# Design review: a minibinder against TrkA

The binder covers a mostly helical surface of the Trk system potassium uptake protein TrkA from Chromatiaceae, where a hydrophobic stretch runs between polar and charged edges. All structures and binding outcomes here are computed, with no measurement behind them.

Target sequence, possibly a single domain: MRTVFVGTSSLSLSTAELLLEEGHQVVIIERDRDRIEMLADRLDAGFIHGDGTSPDVLKDAEPENTDMLFCLLDSDQANILAGLIGRSLGFARIVPRVNDPQFQRICVELGLDESVMPNRAVASHLKDLLAGERSLELSSVIRGEGAVFSAIAGEQDAGPIEDLPLPDRARIVCLYRDETFMLPEPDMRLEEGDELILIAHESALDGLQERWGG

Starting binder: HDDDDDDDIARKLIRILEQAVEIYRRRRRDGNDDDEALDILKNIAVRIIEFLMELHGHDDDDDEAIDDLFEDIQGPDYRDRLRRFVRRIMR

On the target, S54, P55, D56 and K59 form one edge, and D100, Q102, R105 and E109 another. The hydrophobic residues include I80, L81, L84, I85, F103, I106 and L110. The binder lays helices 1 and 2 across this surface. Each design is built on and compared with the reference, the best design so far, which is initially the starting binder.

## R27Y/N32K/A37Y/R91N

Against the reference, R27Y/N32K/A37Y/R91N is predicted to win on binding. In helix 1, R27's salt bridge to target D56 gives way to a tyrosine that lies against P55 and D56 and hydrogen-bonds to the latter's side chain and backbone. Binder K32 supplies the salt bridge from a loop, while Y37 in helix 2 extends alanine's contact with target P55 to D56 and K59. Position 91 stays out of contact.

The gain plausibly comes from covering this edge with rings while still pairing its charge, though no change is isolated. All four carry forward.

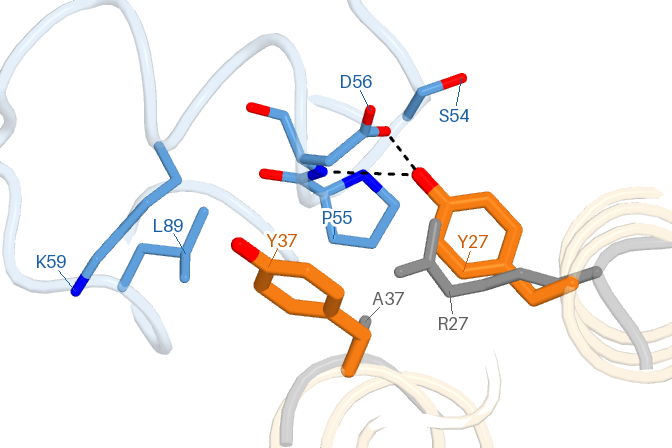
A37Y and R27Y beside target P55, D56 and K59, with old side chains gray, new ones orange and target residues blue. Only one of the repeated predictions is pictured each time, with dashes for its possible hydrogen bonds; the description keeps to bonds found in a majority of the models.

## D5K/D6Y/Y27V/F51Y

The D5K/D6Y/Y27V/F51Y design is modelled as engaging the target far less strongly than the reference. Valine at binder position 27 loses all of tyrosine's contacts with target P55 and D56, a plausible cause. The first two changes also remove negative charge near target Q102 and R105, while binder Y51 rests against target E109 as phenylalanine does.

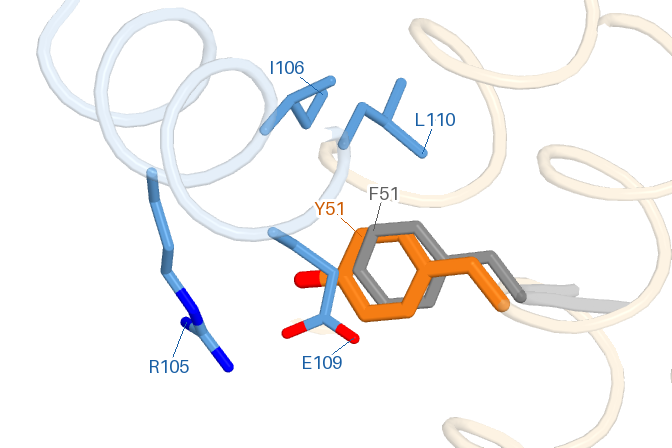
F51Y with target R105, I106, E109 and L110.

## I9V/I16L/R26Y/I44R

For I9V/I16L/R26Y/I44R, the predicted call is sharply reduced binding. Binder V9 and L16 keep their positions' partners, but Y26 loses arginine's hydrogen bond to target S54. In helix 2, R44 hydrogen-bonds to the backbone of target L84 and gives up I85. Placing a charge on this hydrophobic patch may be costly.

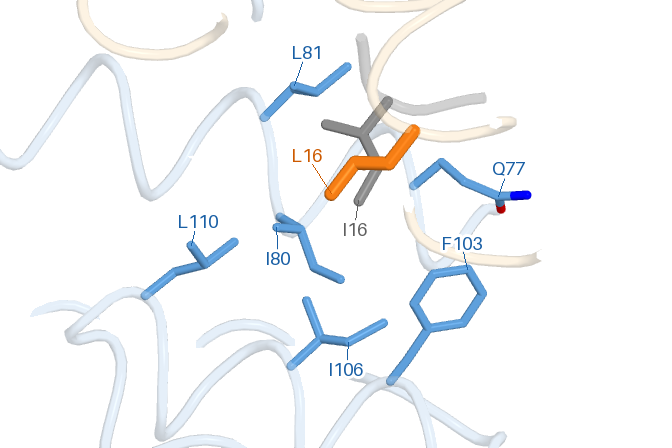
I16L among target Q77, I80, L81 and F103.

## E36Y

Against the reference, E36Y is expected to tie. The helix 2 glutamate only grazes target K59 and L89, whereas tyrosine settles against L89. Binder R47 meanwhile loses its hydrogen bond to the backbone of target L110. The added packing brings no evident net benefit and is not kept.

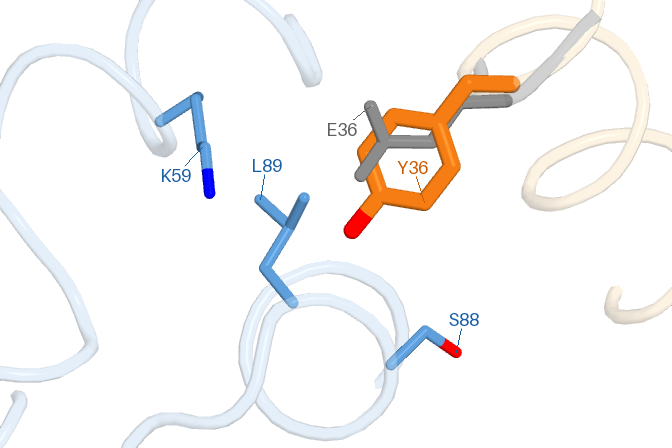
E36Y near target K59, S88 and L89.

## I23V

The I23V design is computed to engage the target about as strongly as the reference. Shortening this helix 1 side chain replaces packing against target T53 with glancing contacts to T53 and P55. The T53 contact therefore seems dispensable, though the reference keeps isoleucine.

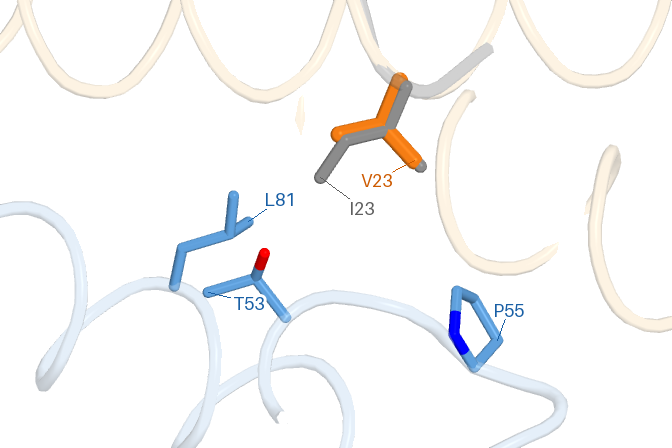
I23V with target T53, P55 and L81.

## D8S/I9V/R11G/Y27F

For D8S/I9V/R11G/Y27F, the prediction is much weaker binding. Binder F27 still covers target P55 and D56 but, lacking the hydroxyl, loses the hydrogen bonds to D56. Binder V9 no longer reaches target R105. Positions 8 and 11 make little or no contact before or after, although glycine may loosen helix 1. Any of these could contribute.

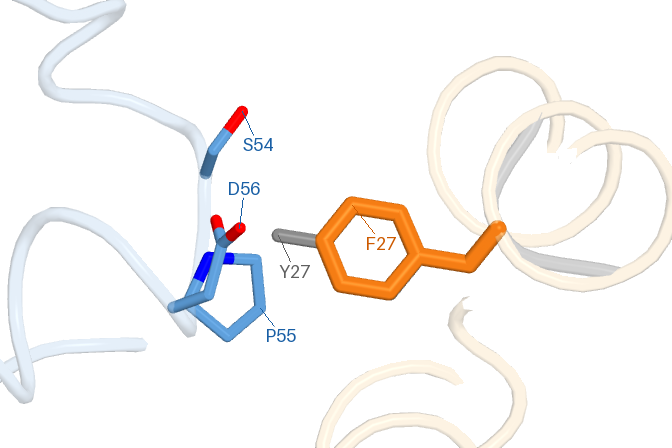
Y27F beside target S54, P55 and D56.

## K12A

Against the reference, K12A is predicted to lose heavily. This helix 1 lysine forms a salt bridge with target D100, hydrogen-bonds to Q102 and lies along F103 and I106. Alanine retains only the F103 contact. The site appears to suit lysine's combination of a long hydrocarbon stem and a charged tip.

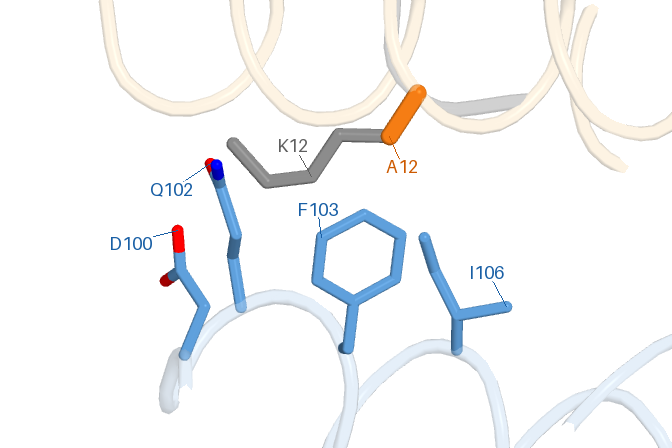
K12A with target D100, Q102, F103 and I106.

## F51W

The F51W design is modelled as engaging the target less strongly than the reference. The larger ring on helix 2 adds target I106 and L110 to the existing E109 contact. However, binder K12 loses its hydrogen bond to target Q102, and binder D8 approaches the like-charged target D100. The extra bulk may disturb how helix 1 sits.

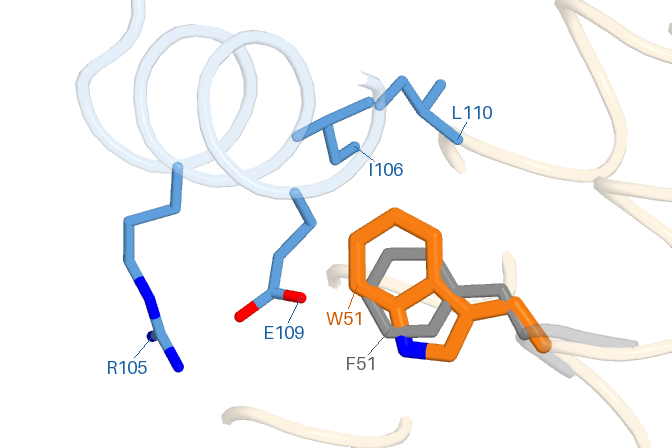
F51W near target I106, E109 and L110.

## D5E

For D5E, the predicted call is essentially unchanged binding. Aspartate, early in helix 1, only brushes target Q102, while the longer glutamate forms a salt bridge with target R105. Such a pair may gain little over contact with water, and the change is not kept.

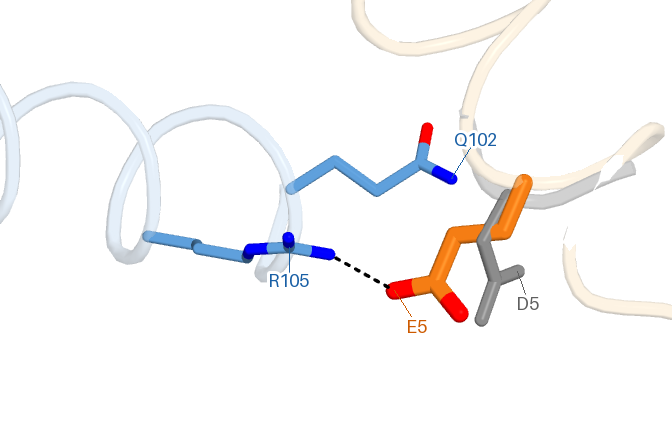
D5E with target Q102 and R105.

## R47P

Against the reference, R47P is expected to win on binding. The helix 2 arginine rests on target L110 and hydrogen-bonds to its backbone, whereas proline hardly reaches it. Elsewhere, binder D6 gains a salt bridge to target R105, binder Q19 hydrogen-bonds to target Q77, and binder I23 shifts from target T53 to P55. Binder R26 and Y27 lose hydrogen bonds to target S54 and the D56 side chain, respectively.

The local contacts do not explain the gain. Proline usually disrupts helices, and here it may subtly reseat the binder. R47P carries forward into the new reference.

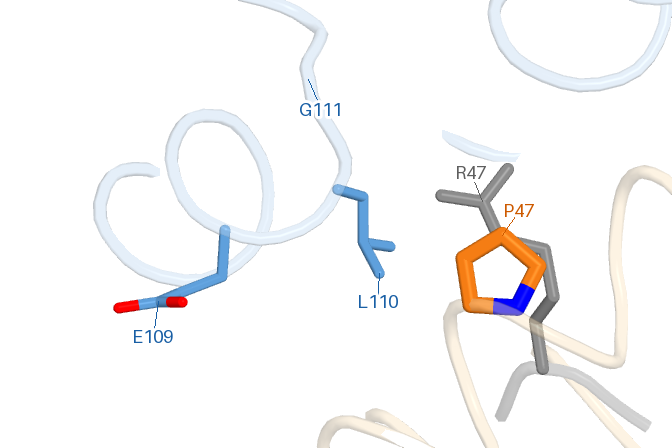
R47P beside target E109, L110 and G111.

## D6K/I9S/K12G/R15Q

The D6K/I9S/K12G/R15Q design is computed to engage the target far less strongly than the reference. Helix 1 loses its salt bridges from positions 6 and 12 to target R105 and D100. The small S9 and G12 only skim the surface around target I106 that isoleucine and lysine cover. Binder Q15 adds a hydrogen bond to target Q77, apparently too little to compensate.

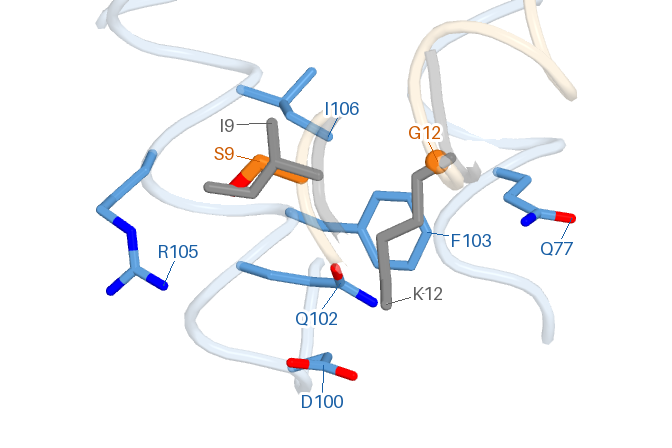
K12G and I9S with target D100, Q102, F103, R105 and I106.

## D6N

For D6N, the prediction is reduced binding. Asparagine has roughly aspartate's shape without its charge, and the salt bridge to target R105 fades to a marginal contact. This suggests that the negative charge itself matters at binder position 6.

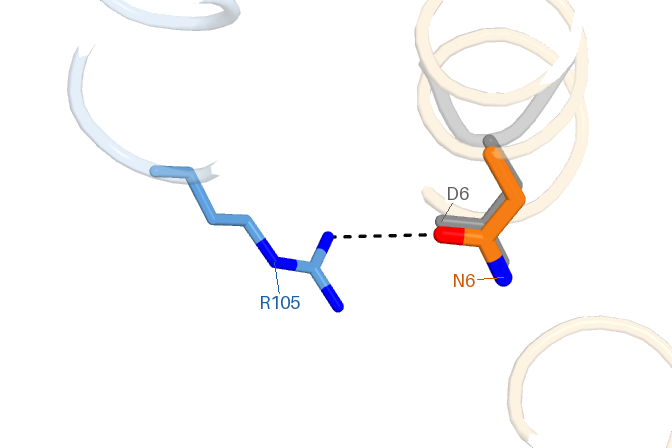
D6N beside target R105.

## I9L/I16Y/I23H/Y27K

Against the reference, I9L/I16Y/I23H/Y27K is predicted to lose by a wide margin. The original helix 1 residues span the site, from target I106 through I80 to P55. The altered binder cannot be placed reliably on the target, so no new contacts are available to explain the loss.

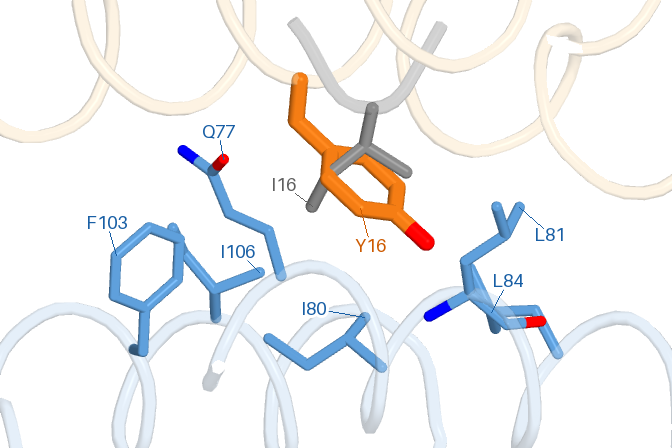
I16Y with target Q77, I80, L81 and F103.

## R11G

The R11G design is modelled as engaging the target less strongly than the reference. Neither residue makes a lasting target contact, so the interface offers no direct explanation. Glycine's flexibility may destabilize helix 1 right beside binder K12.

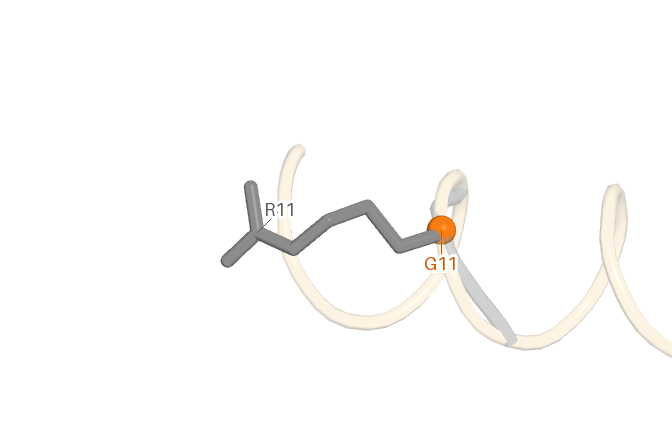
R11G, with no target residue near enough to be drawn.

## D8E/Q19L/I23V/Y27Q

For D8E/Q19L/I23V/Y27Q, the predicted call is weaker binding. Binder E8 preserves the contacts with target Q102, but leucine at 19 cannot keep the hydrogen bond to target Q77, and valine at 23 loses target L81. Binder Q27 only grazes target S54, P55 and D56, where tyrosine packs and hydrogen-bonds. The cost may be spread along helix 1.

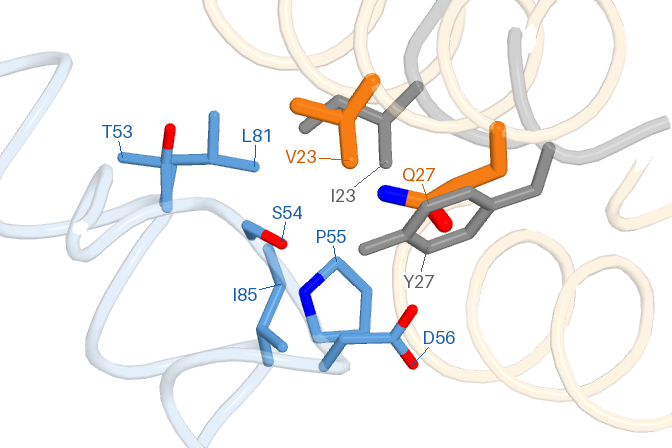
I23V and Y27Q near target S54, P55, D56 and L81.

## K12M/I16M/A20F/P47I

Against the reference, K12M/I16M/A20F/P47I is expected to lose heavily. No trustworthy bound arrangement emerges, so explanations are tentative. Methionine at 12 lacks the charge that pairs with target D100, and phenylalanine at 20 might crowd target L81, which alanine just touches.

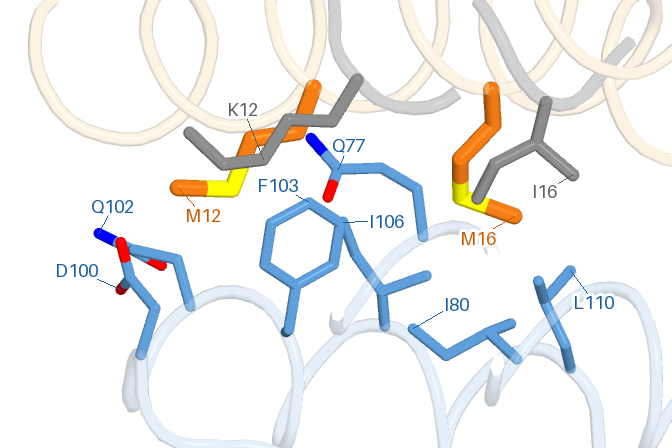
I16M and K12M with target Q77, I80, D100 and F103.

## D39E/I44T/E54V/L55I

The D39E/I44T/E54V/L55I design is computed to engage the target about as strongly as the reference. In helix 2, T44 keeps target L84 but loses I85, while V54 removes a negative charge near target E109. Positions 39 and 55 remain peripheral, and binder I48 and F51 gain packing against target L84 and L110, respectively. Gains and losses may cancel, and none of the changes is kept.

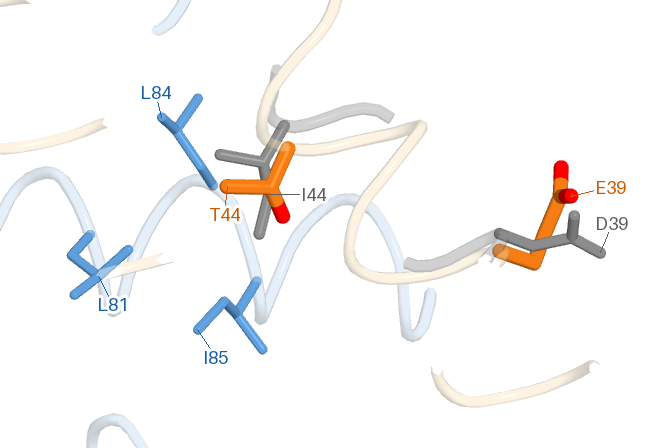
I44T and D39E with target L81, L84 and I85.

## D8S

For D8S, the prediction is no appreciable effect on binding. Serine gives up aspartate's packing against target Q102 but keeps the hydrogen bond, so a small polar group seems sufficient at this helix 1 position. The reference retains D8.

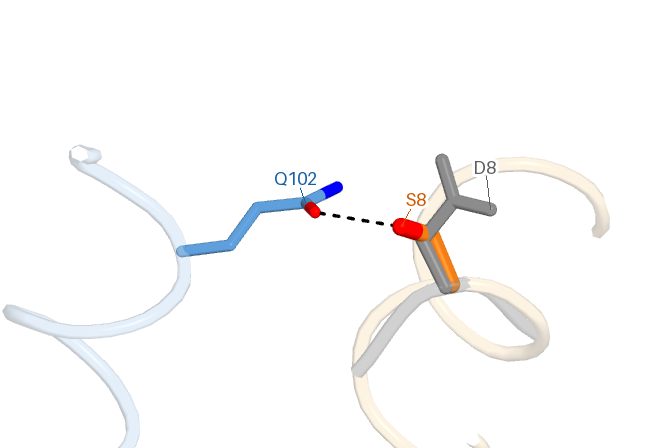
D8S beside target Q102.

## R27Y/N32K/A37Y/R47P/R91N

The best design overall carries R27Y/N32K/A37Y/R47P/R91N. It is predicted to bind far better than the starting binder, and its interface is modelled with confidence.

Final binder: HDDDDDDDIARKLIRILEQAVEIYRRYRRDGKDDDEYLDILKNIAVPIIEFLMELHGHDDDDDEAIDDLFEDIQGPDYRDRLRRFVRRIMN

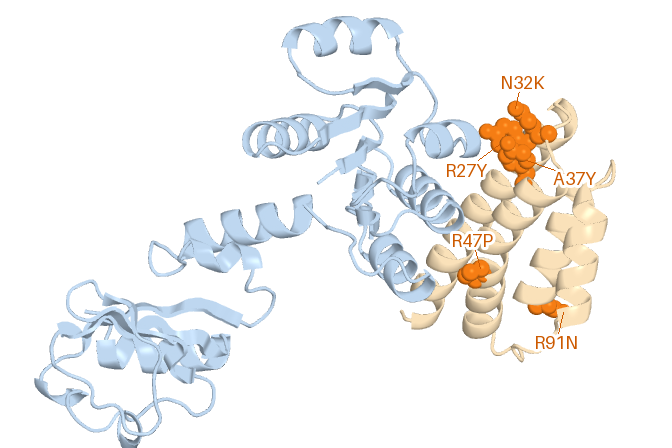
The whole final complex, with the target pale blue, the binder pale orange and side chains that differ from the start as orange spheres.

## What this target wants from a binder

Around target D100, Q102 and R105, the predictions favor complementary charges on helix 1: a long, positive side chain at 12 and an acid at 6, each supported by a single change. Across the hydrophobic stretch, they favor retaining aliphatic residues at binder positions 9 and 16, though these are only changed in groups, and phenylalanine over tryptophan at 51.

At target P55 and D56, the favored arrangement is tyrosine at binder positions 27 and 37 with lysine at 32, combining ring packing, hydrogen bonds and a salt bridge. Every design replacing Y27 is predicted to bind worse, always alongside other changes. Proline is favored over arginine at 47, for uncertain reasons.

The binder appears to tolerate D5E, D8S, I23V and E36Y. The predictions argue against trimming K12, neutralizing D6 or placing glycine at 11, even though that position makes no steady target contact. Less certainly, they disfavor arginine at 44 against target L84 and I85, where a design with the smaller, neutral threonine holds level.